Target, a bacterial DUF1016 family protein: MGKELTQYSKLLTQVKERIRWAQVKAVLSANSEMILMYWDIGHMIHVRQQKEGWGAKIIPMLSSDISNDLPDVKGFSEWNLKRMIGFYREYPTLA

Starting antibody Fv, numbered sequentially along each chain: VH: QVQLVQSGAEVKKPGSSVKVSCKVSGGSFSNYIINWVRQAPGQGLEWMGRIYVEFNIQNYAQKFQGRVTITADESTSTAYMELSSLRSEDTAVYYCARTGSRRGFDIWGQGTMVTVSS VL: DIQMTQSPSSLSASVGDRVTITCQASQDIRRYLNWYQHKPGKAPNLLISDTSRLQTGVPSRFSGSGSGTHFTFTISSLQPEDIATYYCQHNDLLGESTFGQGTKLEIK

In silico complex, binder last:
């Protein structure tokens, strides 16, 4: 319980920080930065699912916690999180 | 195997629009990046833009910004490119192409000839 | 916007010759460069991605090298079926993609 909760808290923190960084940074066009953010998040989730053996329940929980912790942010539904993972898997060398 | 099949040739008048389709079969269309590339007679290949299908996000070449619209319909596994305010210089073969995992365009449609004449 | 300049714009060579085509980017594109073969009446055919990675089924006489701003495409022993126009292309998946002007290759 403590180790699993700690590892989940690390993932959640990484995802939230990546979302906020993308909102304020203008290194690329807005669309290109959004794609890079989605890729990074898909990558983070994929790595943790492989390492921690997490089941499908992590996706609903992550979507809910992002919505609660970052209420001004949209686009992180369960459906979109799954798409971010699929995008990373299709283009694993994007960044 | 993955195939990209485009709509047929078109003849258009200056000032009109054209919409070319690109149907993807044999793969996971929603996960793909689909590009549009054209070649005018006697000219080289020219990238027009792309769509990240699963996110419905586009990038356009600056030359075409404001005239090109790229869309996708996941239910029919079809991408579209619409070019407006056509001029004679837009006479070209238009290709759709998938970005492969190593950044090359590894699968191409057969091309669609668009002729713009008065 | 990144400019891609190919050299030469055309060349003639004999069967068995070593052919070299160069591509110069206007700024550092790392290794994100592809090479295509384009024959009349057909779609372009990807030969090399990521500077030097041959696509499956592409003969080993084709090779690519380089990084940053200077890239080279080589046909080690030209064959009759290699008559085509060759294009380099920059693509990093995020920004504009740009093709070179093309190099028309003819056989003497």

All structures and binding effects described here are computed, and none has been measured.

## Variant 1: H:G100I

Binder residues carry H: (heavy) or L: (light), and target residues have no prefix. This swap replaces H:Gly100 in CDR-H3, which only grazes Tyr91. The predicted effect is neutral for binding. Isoleucine makes no more contact than glycine, packing against Tyr91 passes from H:Thr99 to H:Ser101, and H:Arg103 loses a hydrogen bond to Thr93. The starting design remains the running best.

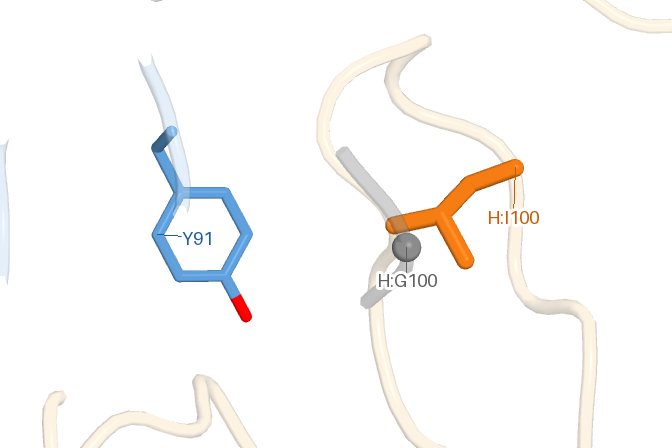
H:G100I beside Tyr91, with the old side chain gray, the new one orange and the target blue. Each close-up shows one of several predicted models, with close polar atoms joined by dashes; only those that persist from model to model count as bonds in the text.

## Variant 2: H:E54M

H:Glu54 in CDR-H2 lies against Arg83 and Phe87, with a backbone hydrogen bond to Arg83 and a bond to the Phe87 main chain. The swap is expected to strengthen the complex. Methionine keeps all of this except the bond to Phe87, although its neighbors lose some packing. A flexible nonpolar chain probably suits this partly aromatic surface better than a carboxylate, which is costly to strip of water. H:E54M is carried forward.

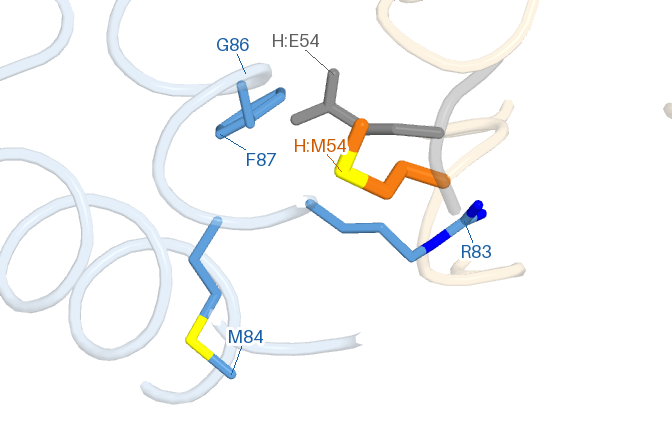
H:E54M with target Arg83, Met84, Gly86 and Phe87.

## Variant 3: H:M54Q/L:L94S

H:Met54 rests on Arg83 and Phe87, while L:Leu94 in CDR-L3 meets target Ile35, Leu36 and Leu94. The variant is modelled as a compromised binder. Glutamine adds a hydrogen bond to the Arg83 backbone, and serine packs against Ser32 but no longer reaches target Leu94. Both swaps put polar groups on largely nonpolar surfaces, a plausible cost that cannot be assigned to either alone.

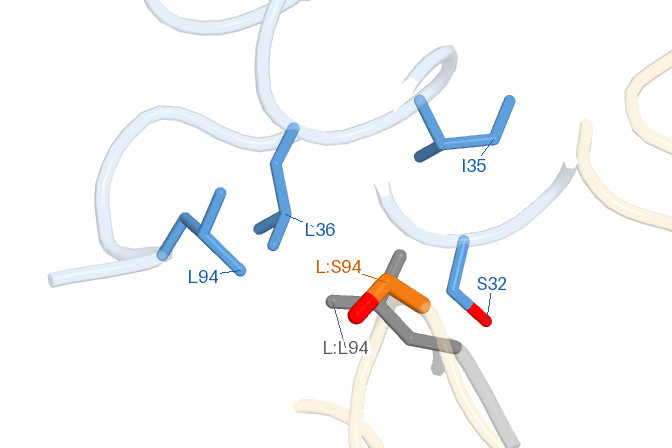
L:L94S with target Ser32, Ile35, Leu36 and Leu94.

## Variant 4: H:F55V

H:Phe55 in CDR-H2 contacts Tyr38 and Phe87. Placed in the running best, valine leaves predicted binding where it was. It touches only Tyr38, but H:Asn31 now reaches Phe87 and H:Met54 reaches Tyr38, which may make up for the missing ring. Phenylalanine stays.

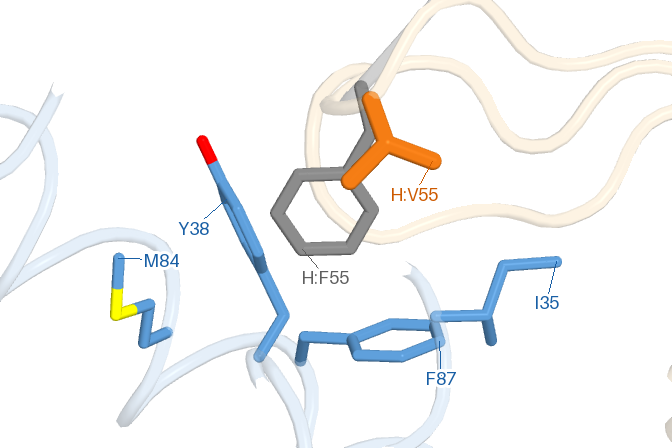
H:F55V with target Ile35, Tyr38, Met84 and Phe87.

## Variant 5: H:N59I

H:Asn59 in CDR-H2 sits against Leu28 and hydrogen bonds to target Asn31. The computed effect on binding is neutral. Isoleucine keeps the Leu28 contact and gives up the bond, perhaps repaying that loss with a better nonpolar match. The swap is not kept.

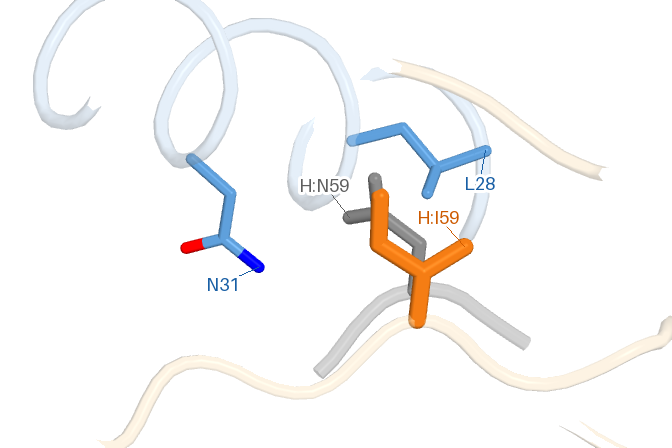
H:N59I with target Leu28 and Asn31.

## Variant 6: L:R31I/L:E96T

Neither L:Arg31 in CDR-L1 nor L:Glu96 in CDR-L3 has a persistent contact with the target. The pair of swaps is expected to strengthen the complex. The new residues make no lasting contact either, so the contacts do not explain the gain. Removing charge near the interface may help, but the two effects cannot be separated. Both swaps join the running best.

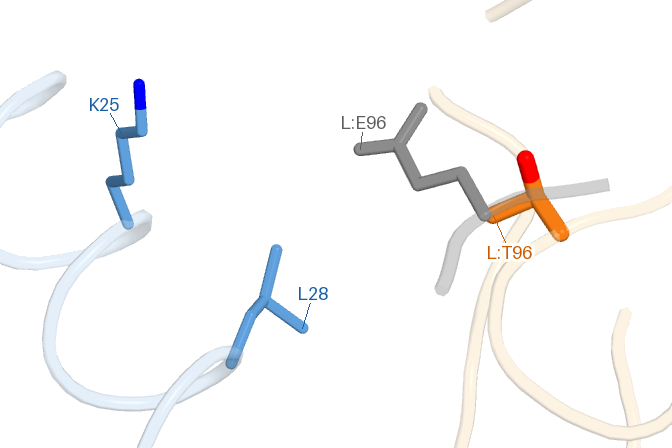
L:E96T with target Lys25 and Leu28.

## Variant 7: H:F55L/H:R98Y

H:Phe55 now touches Met34, Ile35, Tyr38 and Phe87, while H:Arg98 in CDR-H3 only brushes Glu90 and Tyr91. In the prediction, this variant binds about as well as the running best. Leucine retains Ile35 and Tyr38, and tyrosine hydrogen bonds to Glu90. Lost packing and a new bond may offset each other. Neither swap is kept.

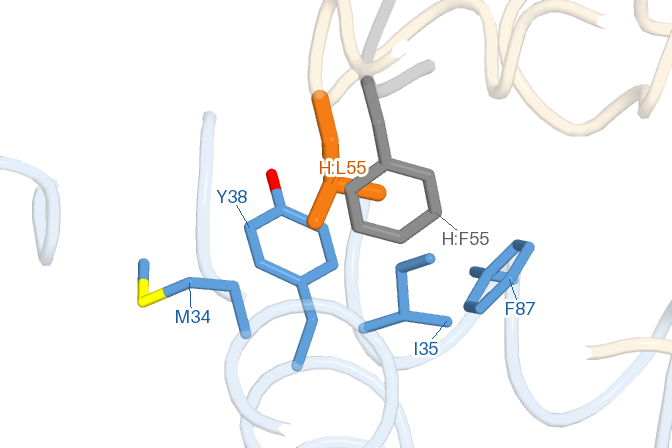
H:F55L with target Met34, Ile35, Tyr38 and Phe87.

## Variant 8: H:I57V

H:Ile57 in CDR-H2 lies along target Asn31, Met34 and Ile35. In the running best, the swap leaves modelled binding about where it was. Valine, one carbon smaller, loses only Met34, suggesting that this contact is dispensable. Isoleucine stays.

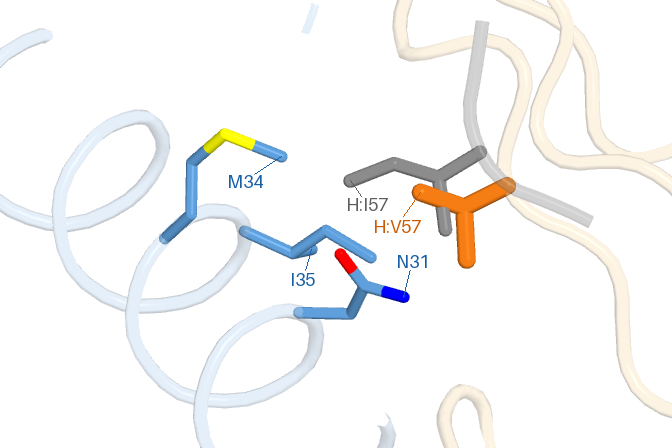
H:I57V with target Asn31, Met34 and Ile35.

## Variant 9: H:M54E

This swap restores the original glutamate where H:Met54 packs against Arg83 and Phe87. The predicted effect is unfavorable for binding. Glutamate holds on to Arg83, without forming a salt bridge, and loses Phe87. Together with variant 2, this suggests that nonpolar packing matters more here than a charge opposite to the arginine's.

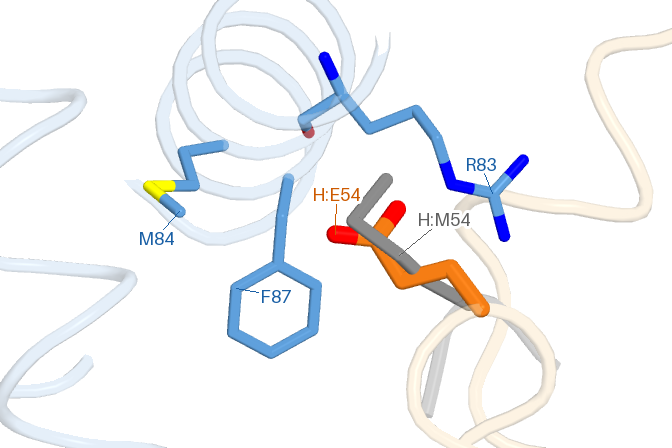
H:M54E with target Arg83, Met84 and Phe87.

## Variant 10: H:G100I

H:Gly100 still only skims Tyr91, and the swap is now made alongside H:E54M/L:R31I/L:E96T. It is expected to strengthen the complex. Isoleucine itself hardly meets Tyr91, but contacts shift elsewhere: H:Tyr52 gains Phe87, H:Asn59 gains Leu28, and H:Gln58 forms a backbone hydrogen bond to target Asn31. Some contacts with Tyr91, Thr93 and Leu36 are lost.

Replacing a flexible glycine may change how the loops settle. Since the same swap is neutral in variant 1, any such benefit appears to depend on the surrounding sequence. H:G100I is carried forward.

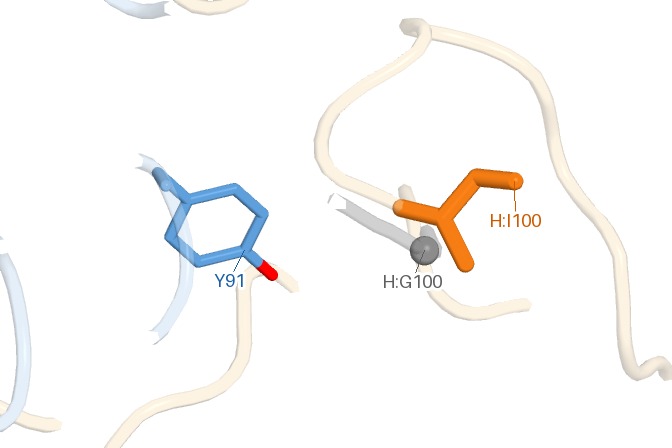
H:G100I with target Tyr91.

## Variant 11: H:N31Y/H:I100T

H:Asn31 in CDR-H1 contacts Gly86 and Glu90, and H:Ile100 lies at the edge of Tyr91. The variant is computed to be a poorer binder. Tyrosine adds Arg83, and threonine stays marginal to Tyr91. The CDR-H2 contacts gained in variant 10 disappear, which hints at a cost of losing isoleucine, though the tyrosine could also be responsible.

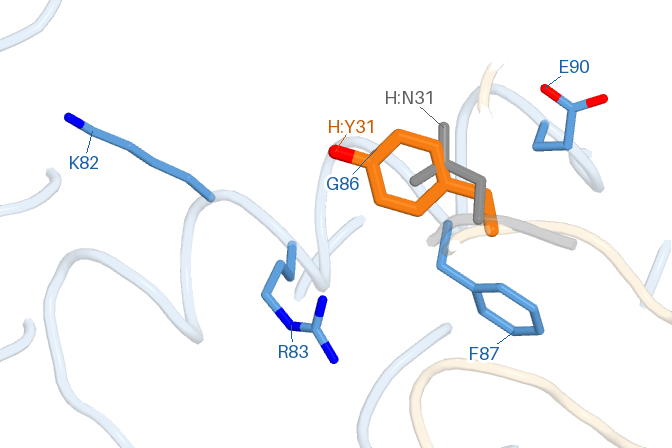
H:N31Y with target Lys82, Arg83, Gly86, Phe87 and Glu90.

## Variant 12: H:Y32S

H:Tyr32 in CDR-H1 leans on Glu90. Placed in the running best, serine shifts predicted binding unfavorably. It loses Glu90 and scarcely reaches Tyr91, while H:Tyr52, H:Met54 and H:Ser101 each lose packing. Gains elsewhere, including a salt bridge from H:Arg98 to Glu90, do not compensate. Serine is probably too short to fill this site.

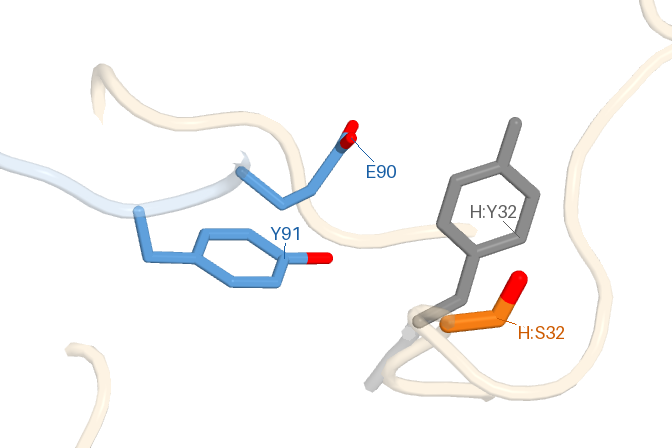
H:Y32S with target Glu90 and Tyr91.

## Variant 13: H:Y32R

Here arginine replaces the H:Tyr32 ring that rests on Glu90. The modelled effect is neutral for binding. Arginine preserves the packing and adds a salt bridge to Glu90. Reach seems to matter more than charge, perhaps because water competes for the ion pair. Tyrosine stays.

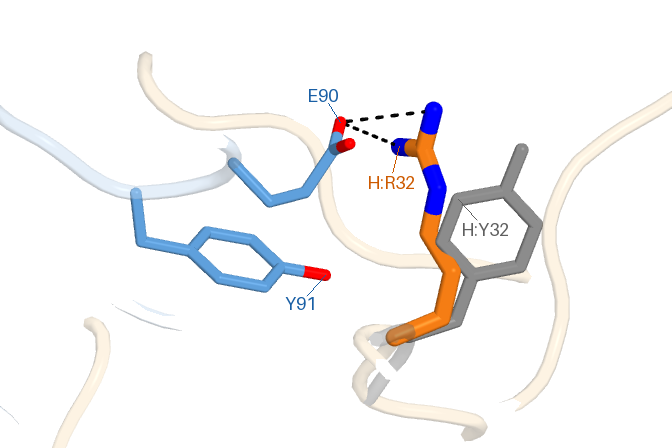
H:Y32R with target Glu90 and Tyr91.

## Variant 14: H:Y32P/H:I100W

H:Tyr32 contacts Glu90, and H:Ile100 makes only glancing contact with Tyr91. These swaps are expected to weaken the complex. Proline loses Glu90 and tryptophan takes it up, but H:Tyr52, H:Met54 and H:Ser101 lose the same packing as in variant 12. That resemblance suggests a short residue at H:32 is again a problem, although the bulky tryptophan may contribute.

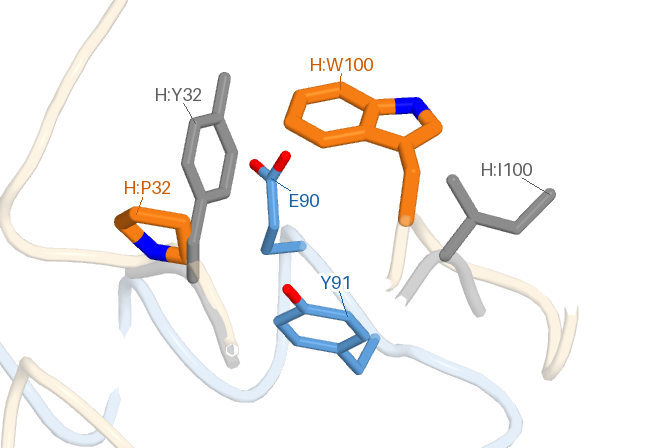
H:Y32P/H:I100W with target Glu90 and Tyr91.

## Variant 15: H:M54Q/L:T96E

H:Met54 lies on Arg83 and Phe87, and in the running best L:Thr96 now touches Leu28. The variant is predicted to be a severely compromised binder. Glutamine keeps the packing and bonds to the Arg83 backbone, while glutamate loses Leu28. CDR-H1 also loses its packing against Glu90 and the backbone bond from H:Ile33 to Tyr91.

The drop is larger than in variant 3, which shares H:M54Q, so a charge near Leu28 may be costly. The backgrounds differ, however, and neither swap is tested alone.

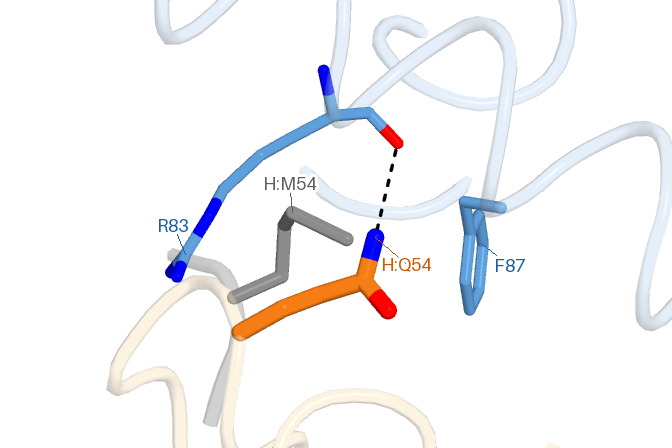
H:M54Q with target Arg83 and Phe87.

## Variant 16: H:N59Y

H:Asn59 touches Leu28 and hydrogen bonds to target Asn31. In the running best, tyrosine shifts computed binding unfavorably. It keeps Leu28, reaches Ile35 and hydrogen bonds to Ser32. However, the bonds from this position and H:Gln58 to target Asn31 vanish, H:Gln65 leaves Val24, and L:Leu94 stops packing against Ser32. Since isoleucine is tolerated in variant 5, the likelier cause is a large ring displacing its neighbors.

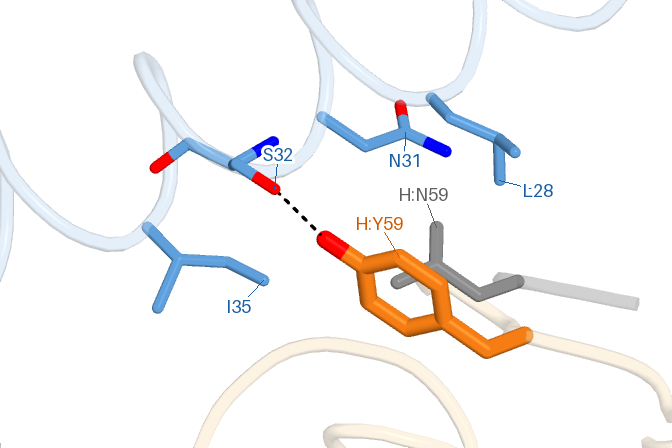
H:N59Y with target Leu28, Asn31, Ser32 and Ile35.

## Variant 17: L:L93W

L:Leu93 in CDR-L3 sits against target Tyr91 and Leu94. The predicted effect is strongly unfavorable for binding. Tryptophan leaves Tyr91 and spreads across target Ile35, Leu36, Trp39, Phe87 and Leu94. Meanwhile H:Tyr52 loses Phe87, and L:Leu94 loses target Leu94. The indole probably crowds an already occupied surface, so its wider contact does not mean a better fit.

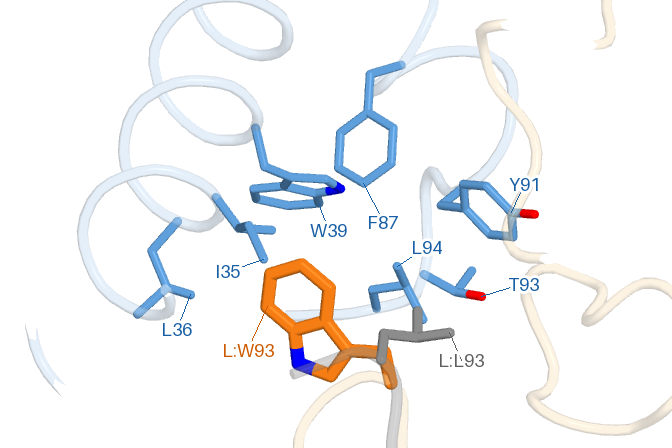
L:L93W with target Ile35, Leu36, Trp39, Phe87, Tyr91 and Leu94.

## Resulting design

The best design overall: VH: QVQLVQSGAEVKKPGSSVKVSCKVSGGSFSNYIINWVRQAPGQGLEWMGRIYVMFNIQNYAQKFQGRVTITADESTSTAYMELSSLRSEDTAVYYCARTISRRGFDIWGQGTMVTVSS VL: DIQMTQSPSSLSASVGDRVTITCQASQDIRIYLNWYQHKPGKAPNLLISDTSRLQTGVPSRFSGSGSGTHFTFTISSLQPEDIATYYCQHNDLLGTSTFGQGTKLEIK

It carries H:E54M/H:G100I/L:R31I/L:E96T and is predicted to bind far better than the start, with a confidently modelled interface.

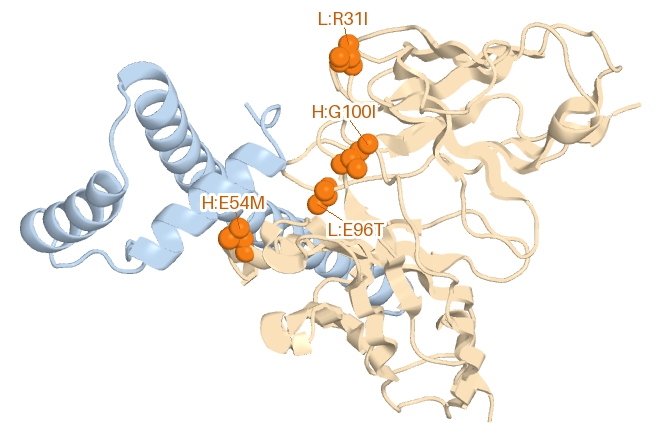
The final complex, with the target pale blue, the binder pale orange and the changed side chains as orange spheres.

## What this target wants

The predictions favor nonpolar and aromatic side chains over the target's helical surface at Ile35, Tyr38 and Phe87, supplied by H:Tyr52, H:Met54, H:Phe55 and H:Ile57. Methionine is preferred to glutamate at H:54, while H:55 and H:57 tolerate smaller hydrophobic residues. Leucines at L:93 and L:94 extend this packing to target Tyr91 and Leu94.

Around that core, the models favor a side chain at H:32 long enough to reach Glu90, such as tyrosine or arginine, and a modest one at H:59. Backbone hydrogen bonds link H:Ile33 and H:Thr99 to Tyr91, H:Ser101 to Thr93 and H:Gln58 to target Asn31, and framework H:Glu74 forms a salt bridge with Arg83. Uncharged residues at L:31 and L:96 help as a pair, and isoleucine at H:100 helps once the other swaps are present.

The predictions disfavor a short residue at H:32, large rings at H:59 or L:93, and the polar combinations tried at H:54 with L:94 or L:96. A swap that adds contacts of its own can still lower predicted binding when its neighbors lose theirs.